# Nanobody variants against a bacterial rhodanese domain-containing protein

The target is a bacterial rhodanese domain-containing protein.

Target sequence: MNKVITREQIKDNLDQKKNMIIVEALPKKYFDTEHLPGALNIPHDEIGQKASEILPEKDAFIVVYCASTGCENSKIATDTLRNMGYTNAFEYVEGKEHWLEKKFPLEVTK

Starting nanobody sequence: EVQLVESGGGLVQPGGSLRLSCAASGFRIISSLNIGWVRRAPGKGEELVARFNPPLDTTSYADSVKGRFTISADISKNTAYLQMNSLRVEDTAVYYCAKSSRKDADSPSYFDYWGQGTLVTVSS

Modelled complex:
């Protein structure tokens, strides 16, 4: 785990509408009920199959998260992305529960 | 305050089915690394019969129940379930819902929070 990003940095980037791709590494059923604003869903075990289509730019600024600090999904997904050449992939280690502690907004898939 | 409340126990004939529910409060199931069902049969020790890791979406079962029991969860209701099919007399036990913060919770001793249990009796 070499590159990490904080909740505050993510929130600031969202507020400033910076070019940032957020990826939730949880199963789709969890993503659909709640996810960070503008996030995409690529489950941790589907990164290898789906990343090249969903994330066509290897130098994109990417943030990967899952449920909480103990959750392994985001580390696995981030490591896989980096091995595939996504050199600017960052992990939000504390995940969705940490985001909710500050009552930051979440979205729902319709 | 973490609470786990089991329901759905009762008397059932051999070969029958029963669905147990575990309503969780004070924490979100999606953030738990392990939700499990542990049973205590009369005069027996504790047996971890089913375990679910919500983020990884993985399950495991004791050999004694594999193929007959299914653990699941409804994250939107913050509730876990144990579907018990093809019940046998030896499945008679008090069933407890439990959670653990450990990644490797493969034994009842690793579970930190427990419900009060629900009795399942399998007899004709």

All structures and binding outcomes here are computed predictions, not measurements.

## 1. p.Lys103Arg

Binder Lys103, in CDR3, rests against target Glu72. What happens when it becomes arginine?

The mutant comes out behind in the prediction, so the starting design remains the parent. Arg103 cannot be placed reliably, which leaves the loss unexplained.

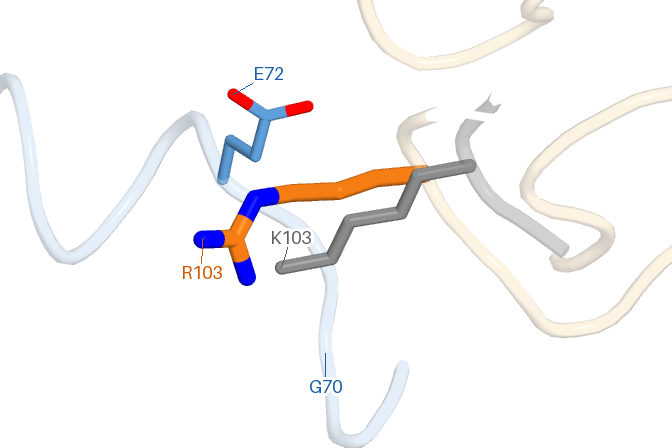
The p.Lys103Arg site near target Gly70 and Glu72, with the old side chain gray, the new one orange and target residues blue. Dashes in these pictures mark polar contacts in a single prediction; the text goes by what most predictions agree on, which may be fewer bonds.

## 2. p.Ile30Phe

Binder Ile30, in CDR1, touches target Tyr30. How does phenylalanine fare here?

It is expected to reduce affinity and is dropped. Phe30 adds target Ala67 and Lys96, and binder Lys103 gains a salt bridge to target Glu72. However, binder Arg28 loses its salt bridge to target Glu97, and binder Leu56 leaves target His44. The bulky ring may shift how the loops sit.

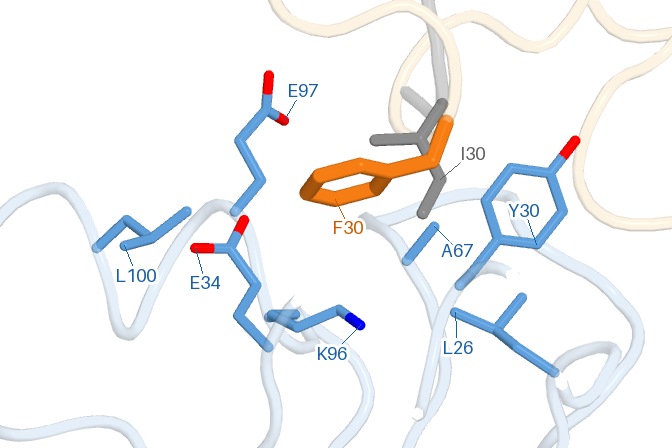
The p.Ile30Phe change beside target Tyr30, Ala67 and Lys96.

## 3. p.Ser31Phe

Binder Ser31, in CDR1, touches and hydrogen-bonds to target Glu97. What if it becomes phenylalanine?

The change is predicted to be beneficial, and this mutant becomes the parent. Phe31 lies against target Ala67, Lys96, Glu97 and Leu100, and its backbone hydrogen-bonds to target Ser68. Binder Pro55 also reaches target Ala67. Covering this much nonpolar surface probably outweighs losing the serine's hydrogen bond and the salt bridge from binder Arg28 to target Glu97.

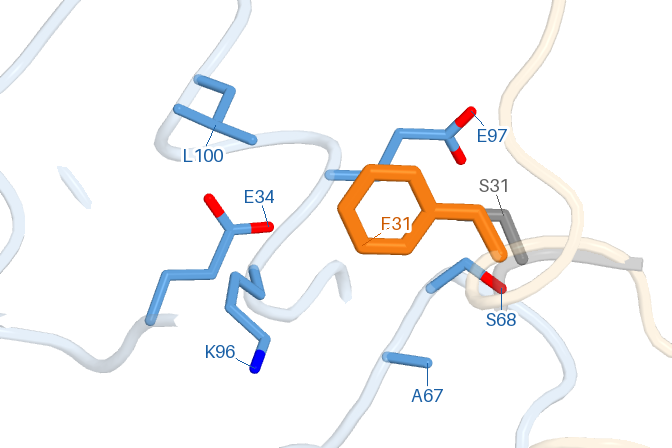
The p.Ser31Phe change among target Ala67, Ser68, Lys96, Glu97 and Leu100.

## 4. p.Lys103His

Does it matter if histidine replaces binder Lys103 against target Glu72?

The change is predicted to be neutral, and lysine stays. His103 keeps the contact and adds a hydrogen bond to the glutamate, which may only make up for the lost positive charge.

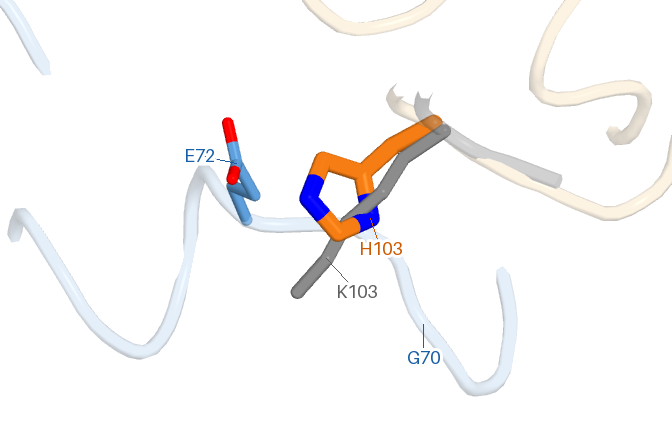
The p.Lys103His change near target Gly70 and Glu72.

## 5. p.Leu56His

Binder Leu56, in CDR2, leans on target His44. What does histidine do in its place?

The predicted effect is negative, so leucine stays. His56 touches and hydrogen-bonds to target His44, while binder Pro55 loses target Ala67. The new bond may not repay the cost of removing water from a polar ring.

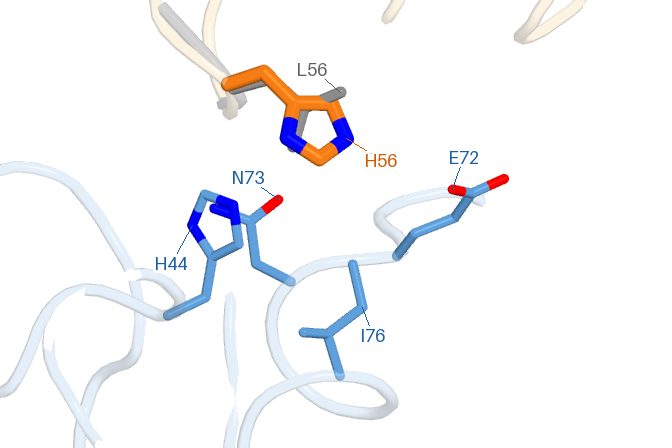
The p.Leu56His change with target His44, Glu72, Asn73 and Ile76.

## 6. p.Ser107Tyr

Binder Ser107, in CDR3, has no lasting contact with the target. Does tyrosine alter anything?

Predicted affinity is about the same, and the parent is kept. Tyr107 also finds no steady partner, probably because it lies too far from the target.

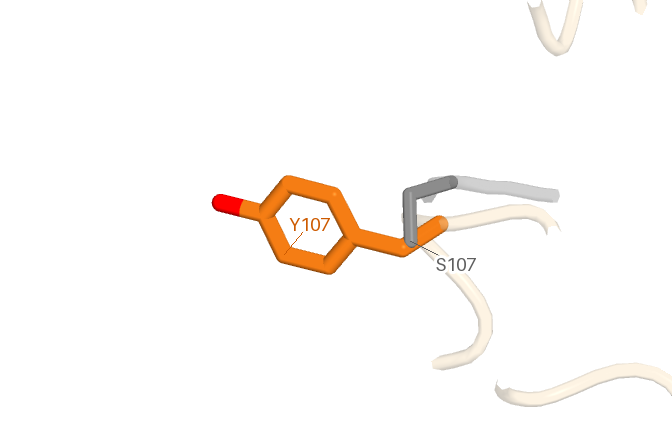
The p.Ser107Tyr change, with no target residue near enough to draw.

## 7. p.Ile30Leu

What if binder Ile30, against target Tyr30, is exchanged for its isomer leucine?

The mutant comes out level in the prediction and is not adopted. Leu30 holds target Tyr30 and adds target Ala67, suggesting that aliphatic side chains of this size serve about equally well.

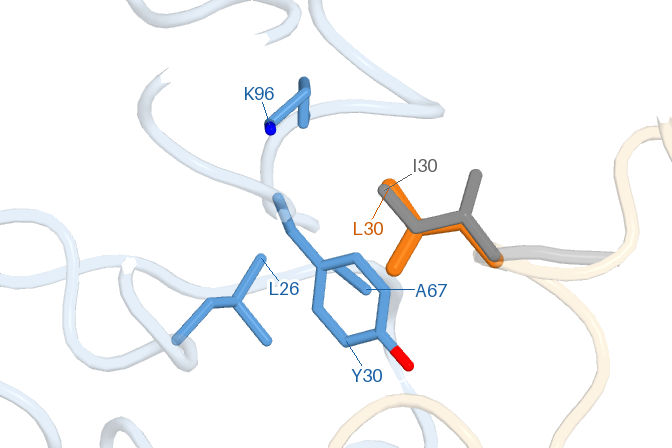
The p.Ile30Leu change beside target Tyr30 and Ala67.

## 8. p.Pro55Leu

Binder Pro55, in CDR2, touches target Ala67 and Cys71 and makes a backbone hydrogen bond to target Asn73. How does leucine compare?

By the model, this mutant is far less likely to bind, so proline stays. The position of Leu55 is uncertain, so contacts offer no explanation. Proline's rigid ring may hold the loop in a shape that fits.

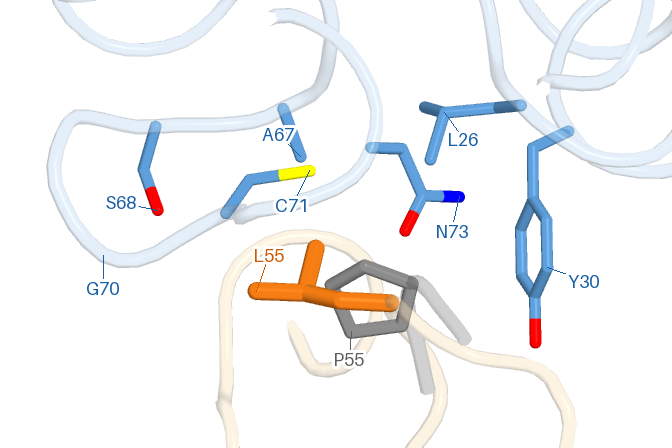
The p.Pro55Leu change near target Ala67, Cys71 and Asn73.

## 9. p.Leu56Thr

What follows when binder Leu56, against target His44, becomes threonine?

The change is predicted to be deleterious and is set aside. Thr56 only grazes target His44 and Asn73. Binder Phe31 loses its backbone bond to target Ser68, and binder Pro55 loses target Ala67. Threonine seems too short and polar to cover this surface.

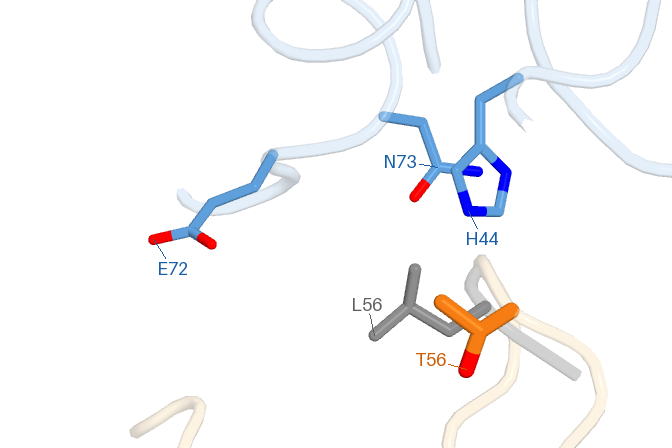
The p.Leu56Thr change with target His44, Glu72 and Asn73.

## 10. p.Phe31Gly

Binder Phe31 covers target Ala67, Lys96, Glu97 and Leu100, with a backbone bond to target Ser68. What is the effect of glycine?

It is expected to reduce affinity, and phenylalanine stays. Gly31 retains only the backbone bond. Binder Arg28 regains its salt bridge to target Glu97, but this apparently cannot replace the ring's packing.

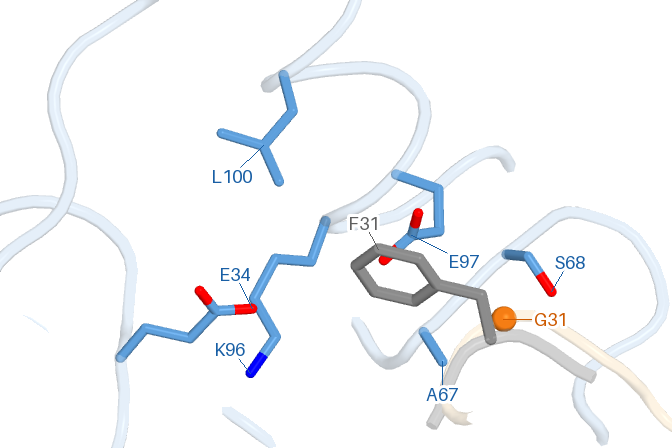
The p.Phe31Gly change among target Ala67, Ser68, Glu97 and Leu100.

## 11. p.Pro54Ile

Binder Pro54, in CDR2, makes a backbone hydrogen bond to target Tyr30. What happens with isoleucine?

The mutant comes out ahead in the prediction and becomes the parent, carrying Phe31 with it. Ile54 keeps the bond and also presses against the tyrosine. That added hydrophobic contact is the likely gain, even though binder Pro55 loses target Ala67.

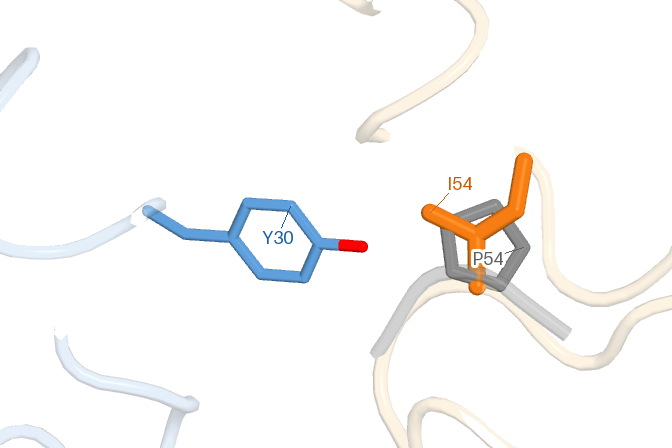
The p.Pro54Ile change beside target Tyr30.

## 12. p.Leu56Gly

In this parent, binder Leu56 touches target His44 and Glu72. What if it becomes glycine?

The predicted effect is strongly negative, and the parent stands. Gly56 merely brushes target Asn73, and binder Phe31 loses its backbone bond to target Ser68. Removing the side chain probably leaves a gap and loosens the wider interface.

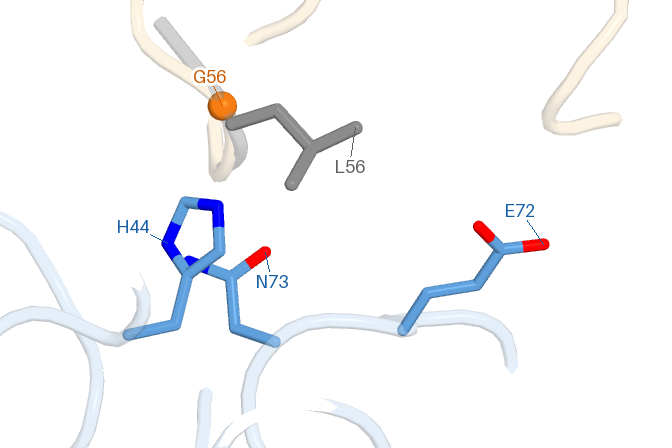
The p.Leu56Gly change near target His44, Glu72 and Asn73.

## 13. p.Leu56Phe

How does phenylalanine compare with binder Leu56 against target His44 and Glu72?

It is expected to enhance affinity, and it joins Phe31 and Ile54 in the parent. Phe56 keeps both contacts and extends to target Asn73 and Ile76, while binder Ile30 gains target Thr33. A large nonpolar ring seems to fill this site better than smaller or more polar side chains.

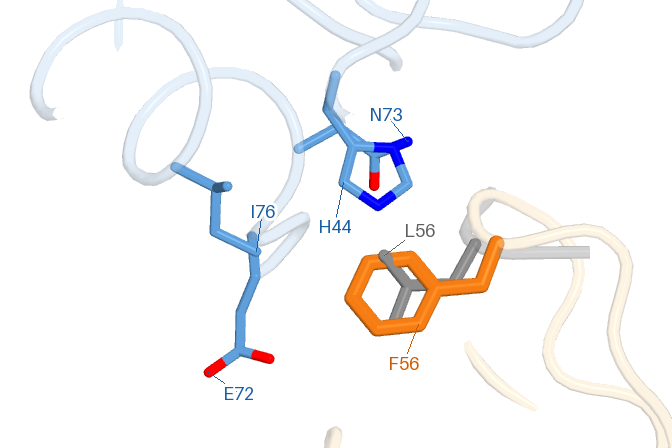
The p.Leu56Phe change with target His44, Glu72, Asn73 and Ile76.

## 14. p.Leu33Trp

Binder Leu33, in CDR1, sits on target Gly70 and Cys71. What does tryptophan do there?

The mutant falls far behind in the prediction and is dropped. Trp33 touches the same residues, but binder Ile30 loses target Thr33 and binder Phe31 loses its bond to target Ser68. The large indole may push CDR1 away from the target.

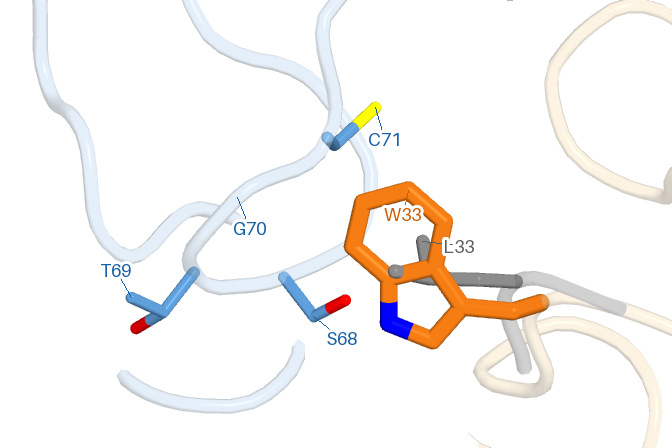
The p.Leu33Trp change beside target Ser68, Thr69, Gly70 and Cys71.

## 15. p.Phe31Met

What if methionine replaces binder Phe31, which spans target Ala67, Lys96, Glu97 and Leu100 and bonds to target Ser68?

The predicted effect is neutral, and phenylalanine stays. Met31 keeps the backbone bond and touches target Lys96 and Glu97. Its flexible, nonpolar chain may cover enough of the patch to match the ring.

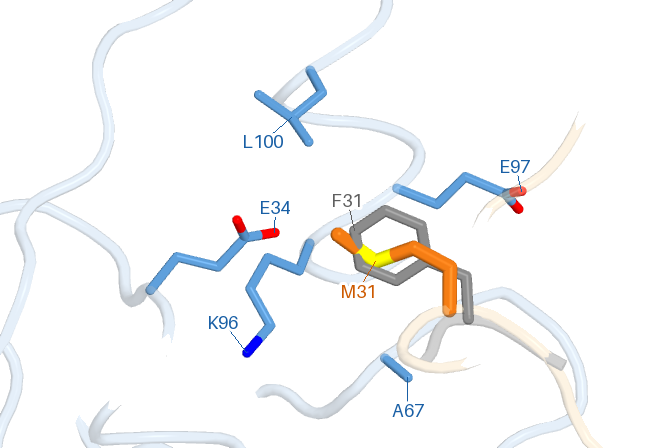
The p.Phe31Met change among target Ala67, Lys96, Glu97 and Leu100.

## 16. p.Leu33Gln

How does glutamine fare in place of binder Leu33, on target Gly70 and Cys71?

By the model, the mutant is about as likely to bind as the parent, which is kept. Gln33 touches only target Gly70. Moderate size may matter more here than hydrophobicity.

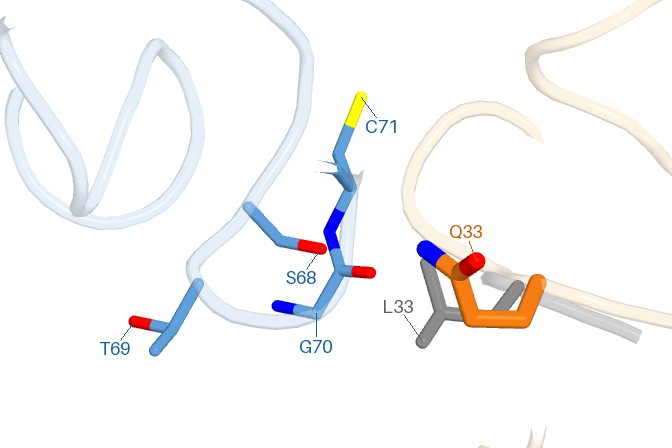
The p.Leu33Gln change near target Gly70 and Cys71.

## 17. p.Asp57Val

Binder Asp57, in CDR2, forms a salt bridge with target Lys29. What follows from a change to valine?

It is predicted to be deleterious, so aspartate stays. Val57 rests on target Pro27 and Tyr30 instead, a contact that appears to be worth less than the charge pair.

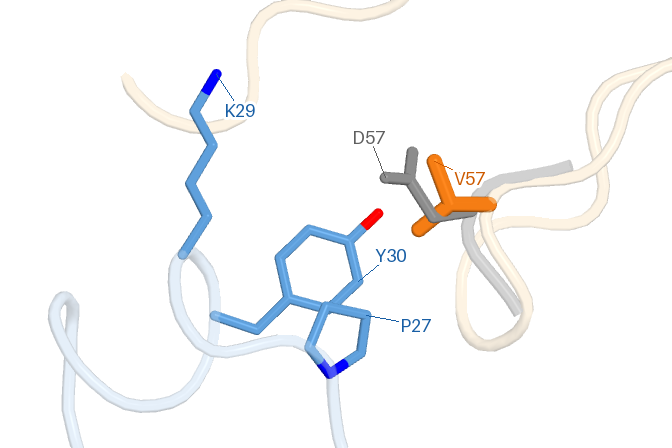
The p.Asp57Val change with target Pro27, Lys29 and Tyr30.

## 18. p.Phe31Asn

Binder Phe31 bonds to target Ser68 and lies across target Ala67, Lys96, Glu97 and Leu100. How does asparagine compare?

The mutant comes out behind in the prediction and is not kept. Asn31 holds the backbone bond but otherwise touches only target Glu97, while binder Ile30 gains target Glu34. A short, polar amide probably covers the patch poorly.

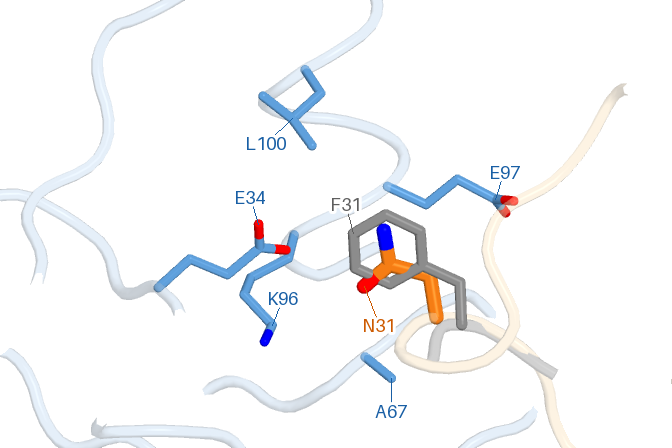
The p.Phe31Asn change near target Glu34, Lys96, Glu97 and Leu100.

## 19. p.Phe31Lys

And what if lysine replaces binder Phe31 on that same patch?

It is expected to reduce affinity sharply, and the parent stands. Lys31 touches only target Glu97 and lacks the backbone bond. Binder Arg28 regains its salt bridge to that glutamate, but binder Ile30 loses target Thr33 and binder Leu33 loses target Cys71. A positive charge is probably unwelcome on a nonpolar surface beside target Lys96.

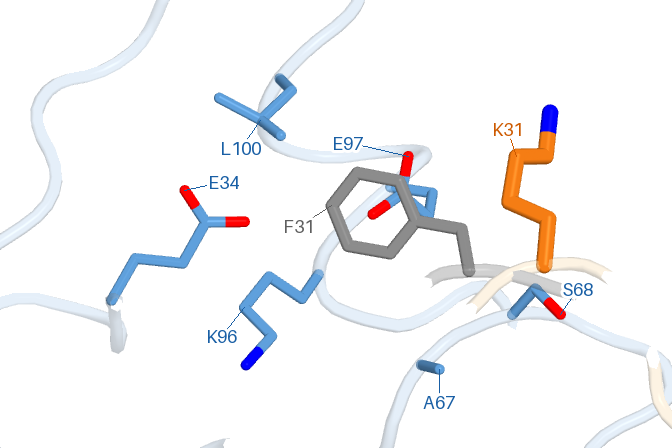
The p.Phe31Lys change among target Ser68, Lys96, Glu97 and Leu100.

## Which design ranks highest?

Mutant 13, which carries p.Ser31Phe, p.Pro54Ile and p.Leu56Phe, is the best overall. It comes out far ahead of the start in the prediction, and its interface is modelled with confidence.

Final nanobody sequence: EVQLVESGGGLVQPGGSLRLSCAASGFRIIFSLNIGWVRRAPGKGEELVARFNIPFDTTSYADSVKGRFTISADISKNTAYLQMNSLRVEDTAVYYCAKSSRKDADSPSYFDYWGQGTLVTVSS

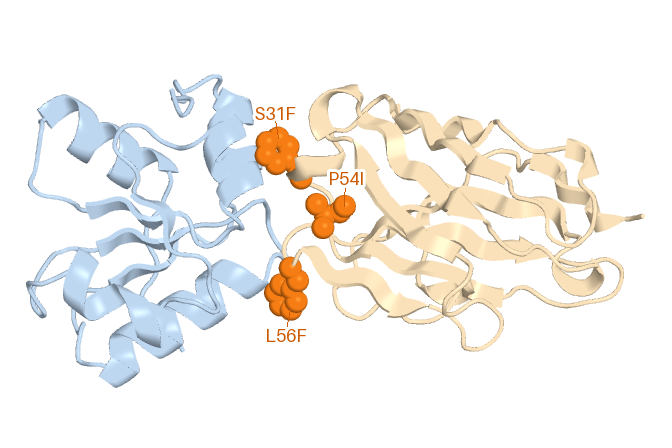
The final complex, with the target pale blue, the binder pale orange and the side chains that differ from the start as orange spheres.

## What does this target want from a binder?

The predictions favor an interface carried by nonpolar side chains in CDR1 and CDR2. Binder position 31 does best with phenylalanine or methionine on the patch around target Lys96 and Glu97. Binder position 56 favors phenylalanine, reaching from target His44 to Ile76. Target Tyr30 is well served by binder Ile54, framework Ile75 and either isoleucine or leucine at binder position 30.

Around this core, the predictions favor keeping binder Pro55 against target Cys71, binder Asp57 paired with target Lys29, and lysine or histidine at binder position 103 beside target Glu72. Binder position 33 accepts a medium-sized leucine or glutamine. The best design also has a salt bridge from binder Arg28 to target Glu34, and backbone hydrogen bonds to target Tyr30, Ser68 and Asn73.

In the binder, the predictions argue against small or polar residues at 31 and 56, especially lysine at 31 and glycine at 56. They also disfavor bulky aromatics at 30 and 33, leucine at 55, valine at 57 and arginine at 103.